The surface that this antibody Fv covered on its target, a DUF6965 domain-containing protein from Pedobacter, had two neighbouring parts. One was a pair of short strands joined by a turn, carrying glutamates and an arginine. The other was a helical face where hydrophobic side chains lay among polar and basic ones. Every structure and every effect on binding described here came from a structure prediction model, so they are presumably reasonable guesses, not measurements.

Target sequence: MSIEELEAYFTGINLPDQIELERGVMVMNVPLFLESHLNYVKINPDLRSAEVFIHRLNQLKDRLEELNA

Starting design: VH: QVQLVQSGAEVKKPGASVKVSCRASGYDVTFQPTSWVRQAPGQGLEWMGWILPYVGNIDYSQKLQGRVTMTTDTSTNTVYMELRTLQSDDTAVYYCARNAFFDGSGSDDSGLDVWGQGTTVTVSS VL: DVVMTQSPLSLPVTLGQPASISCRSSQSLVYRDGNTYLNWFQQGPGQSPRRLIYKVSNRASGVPDRFSGSGSGTDFTLKISRVEAEDVGVYYCMQDVQLPYTFGGGTKVEIK

Folding the sequences together gives this model.
């Protein structure tokens, strides 16, 4: 998803406190993770690190959908 | 080019602490995980833990929990591993290694793809 | 913890001949994304380890095509089609499907 689509997806969603993002990567503060990654991408849209953060945000979305299935 | 350069050899007494540095070039340690792996003389490899700073994720092997601390200094692009309350069986070569993770350029996301040269830590009385 | 068992522990080989190393895990290395997270490393004498193979069969950049990996689930094999002098050293399998990440005990390849 694009950064704009990800922002829309996460708006108004009830977030867990913690989540396993992928193989052993435990996010200990999901709201802070989301805020910091979205803000970073908005400020640095052309950097390769922004692509990494968009990927992580997509992983978070996929994990939330798995938990709600 | 991607490179990890570690601090020099250390000789310590039991009960002391050691802090090993691992300086990265060619990528930013803030956005990619760094593992620490140790190897006792004549023995195999033991994963100690890892750190991924921007996620805030730090995981240690349960065996070492409470004695190990991993930190980063983003201004110098350096990862540190400190092992406290050293014992003789902590004598080993300590490696830092980058975890392969999605870096914006493909799907290579498994294993430890770049290794430091190793730091020998000797614990003796 | 996932236990990784390698065989043989020592593998004397003749230059130019094939070599095969086995790795078995105590539980499946398949993750929920469908990938299998089994890696192979080579450590030459006095050297740092280097990654040879990731996700069972993918050759890392710069690794000669005489190295190949195969297997599924819990049983994996590293093959060297023709051993060269530079291939001496200890080979390790590793899983990174769950914490703690664990290595096999190693297989020492040496020229006889």
């Amino acid at each position: 998803m694009s950064i704009e689509e990800l922002e829309a997806y996460f708006t108004g969603i009830n977030l867990p406190d913690q989540i396993e993002l992928e193989r052993g990567v435990m996010v200990m503060n999901v709201p802070l993770f989301l805020e910091s990654h979205l803000n970073y991408v908005k400020i640095n849209p052309d950097l390769r690190s922004a692509e990494v953060f968009i990927h992580r945000l997509n992983q978070l979305k996929d994990r939330l959908e798995e938990l709600n299935a | 080019q991607v490179q990890l350069v570690q601090s020099g050899a250390e000789v310590k007494k039991p009960g002391a602490s050691v802090k090993v540095s691992c300086r990265a070039s060619g990528y930013d340690v803030t956005f990619q995980p760094t593992s620490w792996v140790r190897q006792a003389p004549g023995q195999g490899l033991e994963w100690m833990g890892w750190i991924l700073p921007y996620v805030g994720n730090i995981d240690y092997s349960q065996k070492l929990q409470g004695r190990v601390t991993m930190t980063t200094d983003t201004s110098t692009n350096t990862v540190y591993m400190e092992l406290r309350t050293l014992q003789s069986d902590d004598t080993a070569v300590y490696y830092c290694a980058r975890n392969a993770f999605f870096d914006g350029s493909g799907s290579d996301d498994s294993g430890l793809d770049v290794w430091g040269q190793g730091t020998t830590v000797t614990v003796s009385s | 913890d996932v236990v990784m068992t390698q065989s043989p522990l020592s593998l004397p080989v003749t230059l130019g001949q094939p070599a095969s190393i086995s790795c078995r895990s105590s539980q499946s290395l398949v993750y929920r994304d469908g990938n299998t997270y089994l890696n192979w490393f080579q450590q030459g004498p006095g050297q740092s380890p280097r990654r040879l193979i990731y996700k069972v069969s993918n050759r890392a950049s710069g690794v000669p095509d005489r190295f190949s990996g195969s297997g599924s689930g819990t049983d994996f094999t590293l093959k060297i089609s023709r051993v060269e002098a530079e291939d001496v050293g200890v080979y390790y399998c590793m899983q990174d499907v769950q914490l703690p990440y664990t290595f096999g005990g190693g297989t020492k390849v040496e020229i006889k």

Numbering runs sequentially along each chain and follows no antibody scheme. Binder residues are labelled heavy-chain or light-chain, and unlabelled residues belong to the target.

At the start, the light chain gathered around R23 in the turn and reached out to E20, R63 and E66. The heavy chain covered G24 and V25 and extended over the helical residues H37, S49, V52, F53, H55 and R56. Each step made several replacements in the running best, beginning with this design.

In step 1, the variant with heavy-chain F102Y, light-chain Y37S and light-chain D96F was predicted to be strongly affinity-reducing. The model could not place it reliably, so its new contacts were unknown. Heavy-chain F102 had packed on V52 and H55, light-chain Y37 had packed on and hydrogen-bonded to R23, and light-chain D96 had formed a salt bridge with that same arginine. Serine is much shorter than tyrosine and phenylalanine has no charge, so a weakened hold on R23 was a plausible cause.

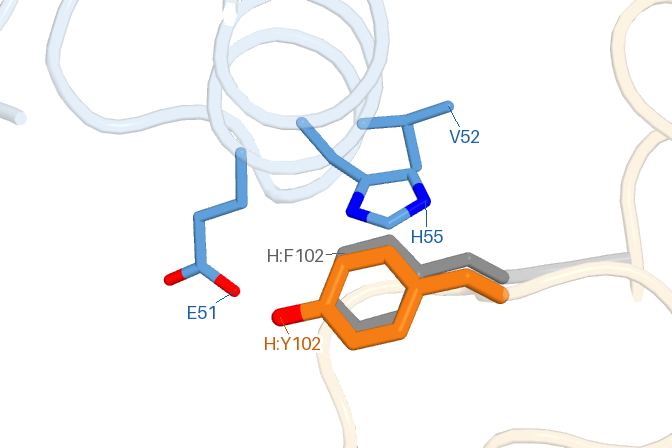
Heavy-chain F102Y is shown beside E51, V52 and H55, with the old side chain in gray, the new one in orange and the target's residues in blue. In every panel, a dashed line is a polar contact in that particular model; the text goes by what most predictions agree on, which may be fewer bonds.

Step 2 tried heavy-chain F31L with light-chain Y31E, and the computed verdict was a severely impaired binder. No dependable pose emerged. Heavy-chain F31 had rested on S49 and F53, while light-chain Y31 had lain against E22 and R23 and hydrogen-bonded to the R23 backbone. Leucine kept the first position hydrophobic. Glutamate removed the ring at the second and may have brought negative charge too near E22.

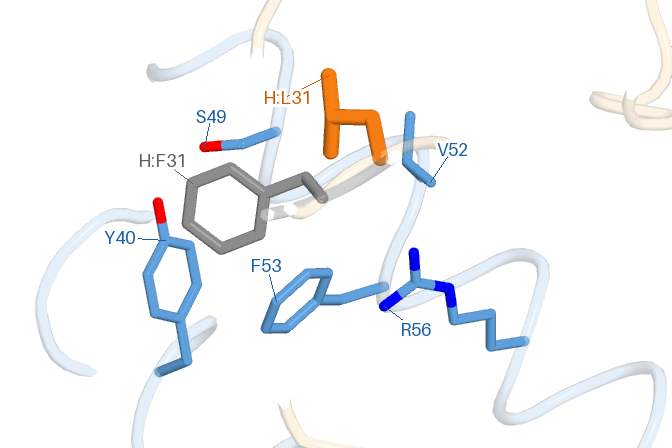
Heavy-chain F31L is shown with Y40, S49, V52, F53 and R56.

In step 3, the binder bearing heavy-chain W50T, heavy-chain F101R and light-chain R32Q underperformed the running best in the prediction. Its placement was uncertain too. Heavy-chain W50 had covered G24 and V25, and heavy-chain F101 had covered E22 and V25, so the valine stood to lose aromatic cover from both. Glutamine also could not reproduce the salt bridges from light-chain R32 to E20 and E66.

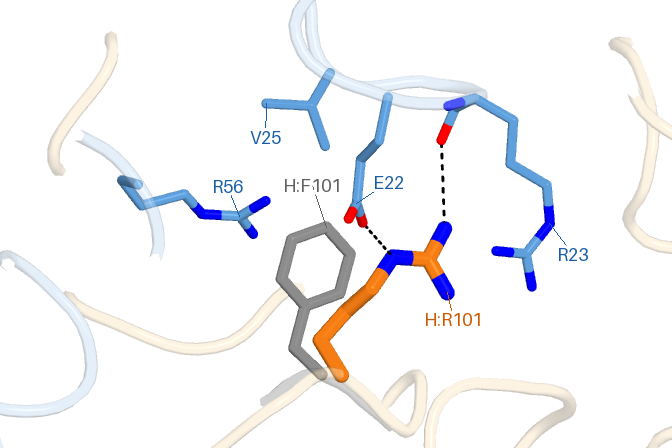
Heavy-chain F101R is shown with E22, R23, V25 and R56.

Step 4 introduced heavy-chain F31M, heavy-chain Y54S and light-chain R32Y, and the predicted outcome for binding was an improvement. The flexible methionine kept the packing on S49 and F53 and the backbone hydrogen bond to R56, and it also reached V52. Heavy-chain S54 gave up the tyrosine's contact with H37, but stayed against F53 and gained a hydrogen bond to R56. Light-chain Y32 still packed on R63, losing the salt bridges but also the repulsion between two arginines.

Elsewhere, heavy-chain L52 settled on V25 and light-chain Y31 hydrogen-bonded to E20, while light-chain Y37 lost its hydrogen bond to R23. A closer fit against the helical face may have helped, though no replacement could be credited alone. All three were carried forward.

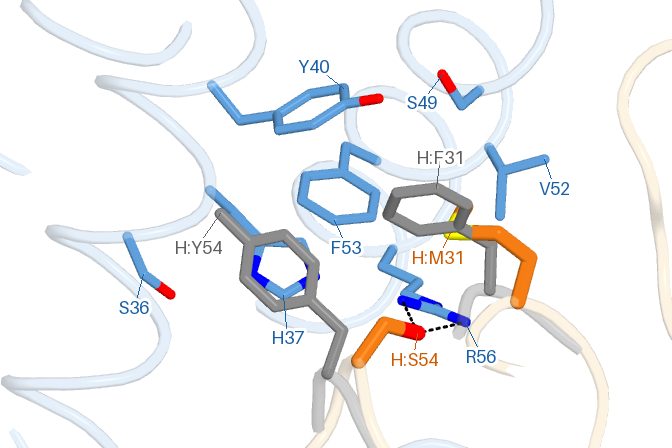
Heavy-chain F31M and Y54S are shown with H37, S49, V52, F53 and R56.

In step 5, the binder carrying heavy-chain M31F, light-chain Y31D and light-chain Y32S showed a large loss of predicted affinity against the new running best. The model found no trustworthy arrangement for it. Phenylalanine had already been accommodated at heavy-chain 31 in the starting design, which cast more suspicion on the light chain. There, small polar residues replaced the rings that had packed on E22, R23 and R63, and the aspartate probably sat close to the target's glutamates.

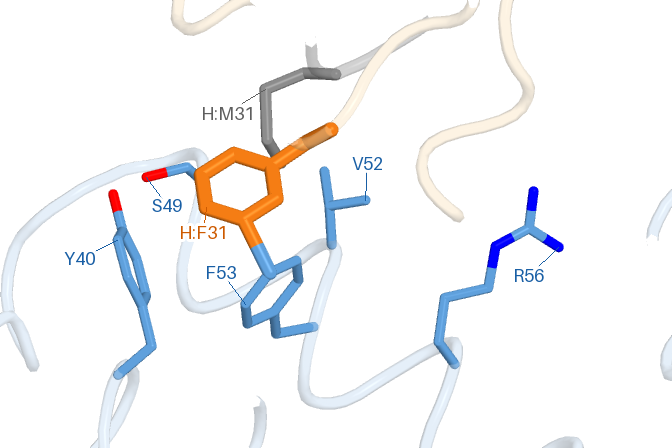
Heavy-chain M31F is shown with Y40, S49, V52, F53 and R56.

According to the prediction for step 6, light-chain Y32L and Y37D made the binder much worse at holding the target. The pose was unresolved. The two tyrosines had packed on R63 and R23, respectively. Aspartate might seem a natural partner for R23, but it is short and lacks a broad face for an arginine to lie against, so the lost packing may have mattered more than the added charge.

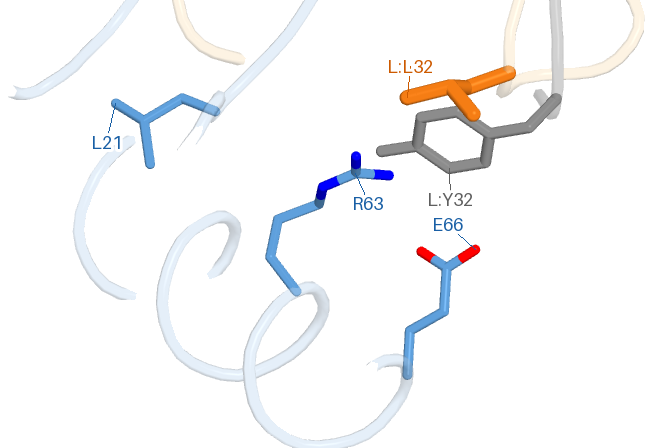
Light-chain Y32L, laid onto the earlier design's pose, is shown with L21, R63 and E66.

In step 7, the combination of heavy-chain S54N, heavy-chain F102L and light-chain Y31P was computed to reduce affinity sharply. It could not be positioned with confidence. The replacements disturbed the serine's hydrogen bond to R56, the ring on V52 and H55, and the tyrosine along E22 and R23. Proline also restricts the backbone and could have reshaped its light-chain loop.

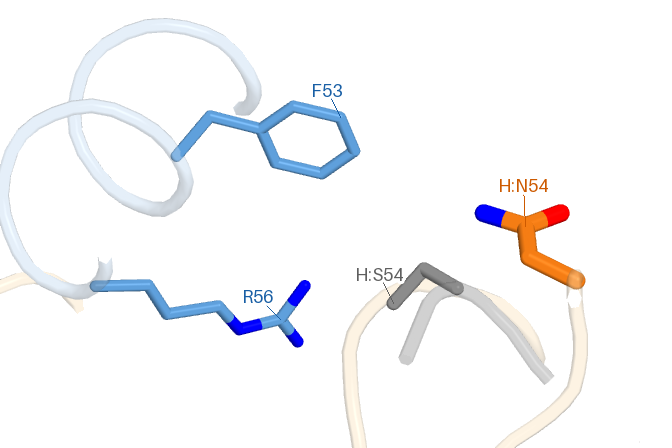
Heavy-chain S54N, laid onto the earlier design's pose, is shown with F53 and R56.

For step 8, with heavy-chain M31L and light-chain Y32R, the modelled verdict was an improved binder. Leucine no longer reached V52, but it kept the packing on S49 and F53 and the backbone hydrogen bond to R56. The returning arginine restored the salt bridges to E20 and E66, while light-chain Y31 lost its hydrogen bond to E20. Pairing with the glutamates plausibly outweighed the nearby positive charge of R63.

Both replacements were kept. Since leucine was accommodated at heavy-chain 31 here, light-chain Y31E became the likelier source of trouble in step 2.

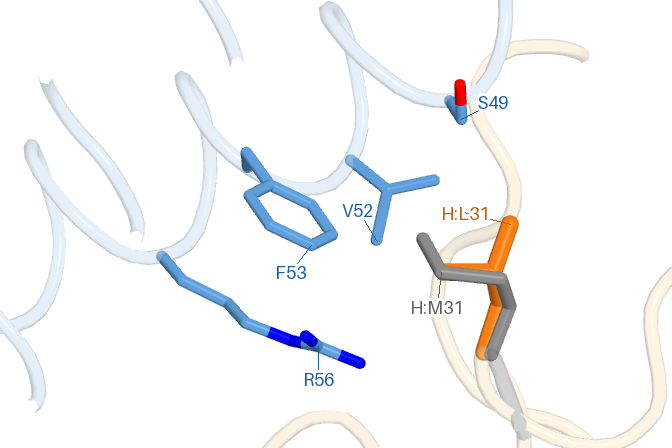
Heavy-chain M31L is shown with S49, V52, F53 and R56.

In step 9, the binder bearing light-chain Y31F and D96M was predicted to fall far short of the running best. No reliable complex was obtained. Phenylalanine kept the ring but lacked the hydroxyl that could bond to the R23 backbone, and methionine could not form the salt bridge to its side chain. The result suggested that hydrophobic bulk was a poor substitute for polar partners around R23, although the two losses could not be separated.

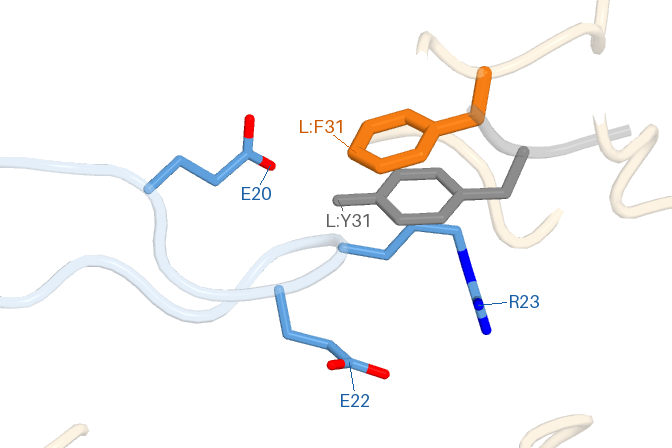
Light-chain Y31F is shown with E20, E22 and R23.

Step 10 brought in heavy-chain S54A, heavy-chain F101M and light-chain R32N, and the expected outcome was a steep decline in binding. This variant did have a pose to inspect. Alanine still touched F53 but could not hydrogen-bond to R56. Methionine stayed on E22 but left V25, and asparagine made no lasting contact in place of the arginine's salt bridges. Heavy-chain L52 and V55 also came off V25, and heavy-chain F102 came off V52. Light-chain Y31 regained its bond to E20, apparently too little to offset so much loosening.

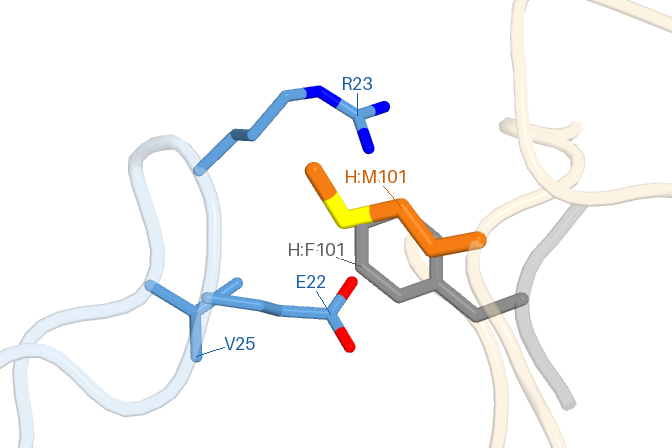
Heavy-chain F101M is shown with E22, R23 and V25.

In step 11, the binder carrying heavy-chain D103A and light-chain Y31Q showed a large drop in computed affinity relative to the running best. Its position on the target was uncertain. Heavy-chain D103 had only grazed R48 and V52, so the tyrosine was the more obvious loss. Glutamine can form hydrogen bonds, but it offers no ring to lay along E22 and R23.

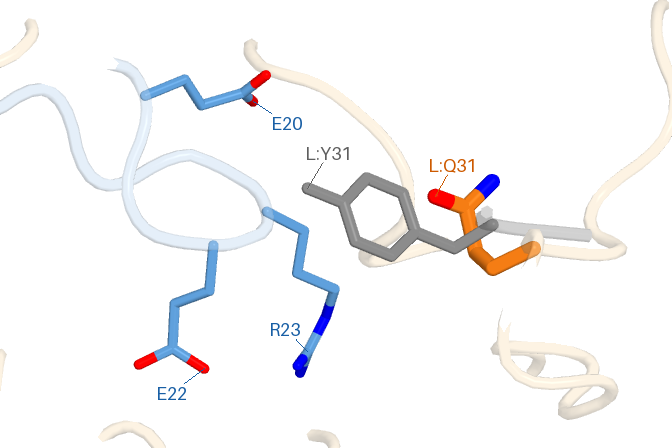
Light-chain Y31Q, laid onto the earlier design's pose, is shown with E20, E22 and R23.

According to the prediction for step 12, heavy-chain Q32L, light-chain V97S and light-chain Y101L made the binder better at holding the target. Heavy-chain 32 had no lasting contact before or after, and light-chain 97 only brushed R23 in either form. Light-chain Y101, initially bonded to the R23 backbone, had by then only a marginal contact with R23 and G24, which leucine gave up.

These direct contacts did not explain the gain. Nearby, heavy-chain F101 gained packing on R23 and light-chain R32 bonded to the E20 backbone, while heavy-chain D109 lost its backbone hydrogen bond to R23. The replacements may have acted indirectly by adjusting the loops. All three were carried forward.

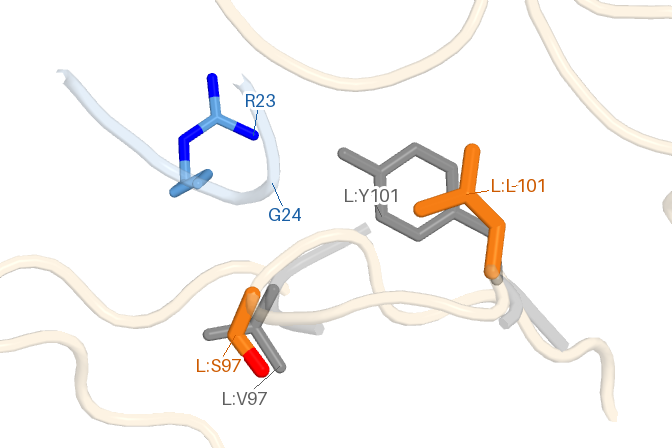
Light-chain Y101L and V97S are shown with R23 and G24.

In step 13, the variant with heavy-chain N57D, heavy-chain S105G and light-chain S97A was strongly affinity-reducing in the model. The binder shifted on the target. Heavy-chain 57, previously just touching G24, V25 and M26, now formed a salt bridge with R56. However, heavy-chain L31 and S54 lost their hydrogen bonds to that arginine, and heavy-chain V55 lost its packing on it. Glycine gave up the serine's packing and hydrogen bond at R48, and light-chain 97 moved from brushing R23 to brushing R48. The new salt bridge seemed to come at the expense of a better arrangement.

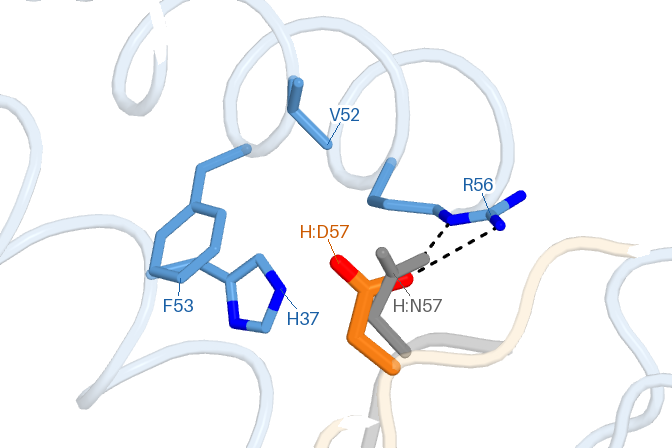
Heavy-chain N57D is shown with H37, V52, F53 and R56, with the old binder laid onto the new pose.

Step 14 paired heavy-chain S54M with heavy-chain S105D, and the predicted verdict was a greatly impaired binder. Methionine kept the packing on F53 but lost the hydrogen bond to R56. Aspartate stayed against R48 and exchanged a hydrogen bond for a salt bridge, while heavy-chain D109 recovered its backbone bond to R23. These contacts did not readily explain so large a decline. The missing bond to R56 may have contributed, and an exposed salt bridge often gains little because both charges must shed water.

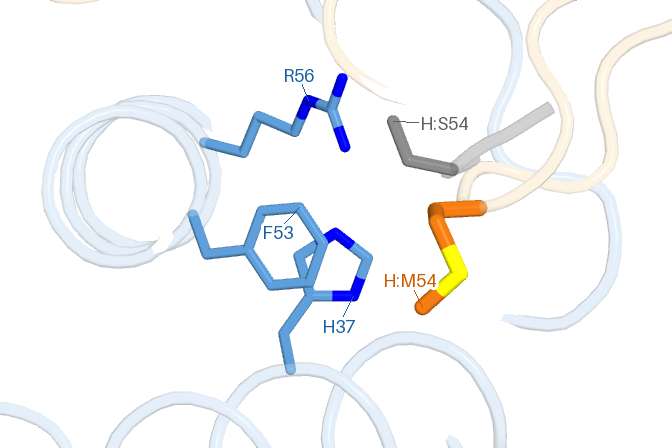
Heavy-chain S54M is shown with H37, F53 and R56.

In step 15, the binder bearing heavy-chain S54W and light-chain Y37Q underperformed the running best by a wide predicted margin. The model did not settle on a pose. Tryptophan put a bulky ring where serine had fitted beside F53 and R56, and glutamine removed a ring from R23. Crowding was possible, but tyrosine had once fitted at heavy-chain 54, so size alone was an incomplete explanation.

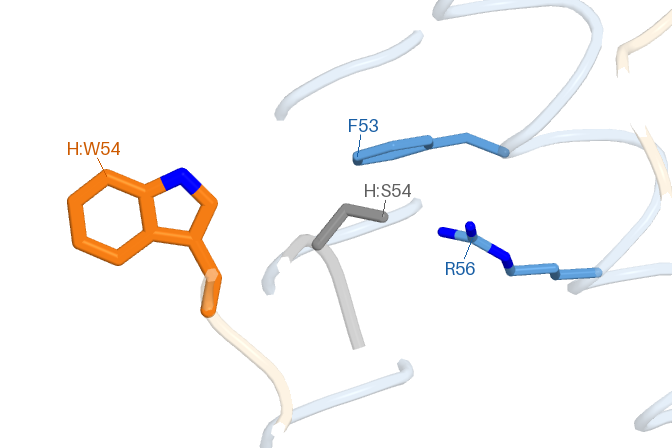
Heavy-chain S54W, laid onto the earlier design's pose, is shown with F53 and R56.

Step 16 combined heavy-chain S54A, F102E and S105T, and the modelled outcome for binding was a large decline. Alanine again kept F53 and lost the bond to R56. Glutamate packed on H55 and bonded to it through its own backbone, but it left V52, a hydrophobic surface poorly suited to a charge. Threonine failed to keep the serine's contact with R48 despite having a hydroxyl. Heavy-chain L31 picked up V52, while light-chain Y31 slipped off E22.

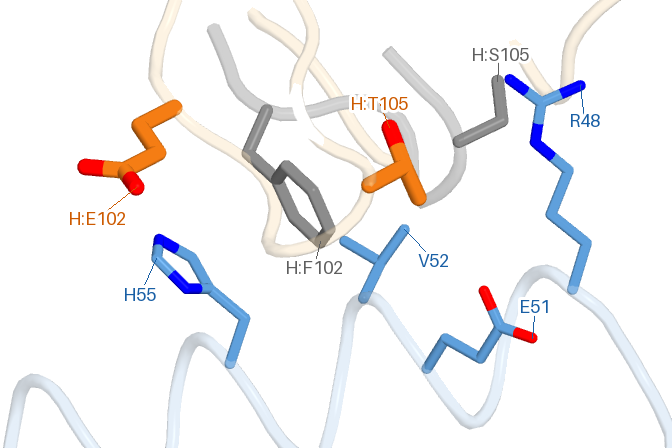
Heavy-chain F102E and S105T are shown with R48, E51, V52 and H55.

The best design overall was the one from step 12, which had a confidently modelled interface and was predicted to bind far better than the start. It carried heavy-chain F31L, Q32L and Y54S and light-chain V97S and Y101L, with light-chain 32 back at its original arginine.

Final design: VH: QVQLVQSGAEVKKPGASVKVSCRASGYDVTLLPTSWVRQAPGQGLEWMGWILPSVGNIDYSQKLQGRVTMTTDTSTNTVYMELRTLQSDDTAVYYCARNAFFDGSGSDDSGLDVWGQGTTVTVSS VL: DVVMTQSPLSLPVTLGQPASISCRSSQSLVYRDGNTYLNWFQQGPGQSPRRLIYKVSNRASGVPDRFSGSGSGTDFTLKISRVEAEDVGVYYCMQDSQLPLTFGGGTKVEIK

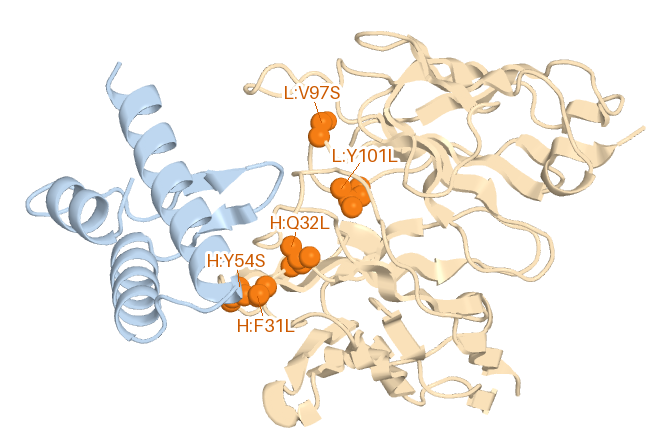
The whole final complex is shown with the target in pale blue, the binder in pale orange and the side chains that differ from the start as orange spheres.

Because replacements always came in groups, the preferences at individual positions remain inferences. Around the turn, the predictions favored enclosing R23 with the aromatic rings of light-chain Y31, light-chain Y37 and heavy-chain F101, with light-chain D96 supplying the opposite charge. Every variant that altered light-chain 31, 37 or 96 fared far worse. At light-chain 32 they favored an arginine reaching E20 and E66, although tyrosine was workable. Over G24 and V25 they favored hydrophobic cover from heavy-chain W50, L52, V55 and F101 and light-chain L99.

On the helical face, the predictions favored a flexible aliphatic side chain at heavy-chain 31 beside S49, phenylalanine at heavy-chain 102 over V52 and H55, and small hydroxyl-bearing serines at heavy-chain 54 and 105 to bond with R56 and R48. They argued against stripping rings or polar partners from R23, uncovering V25 or V52, and adding acidic residues simply because an arginine lay nearby.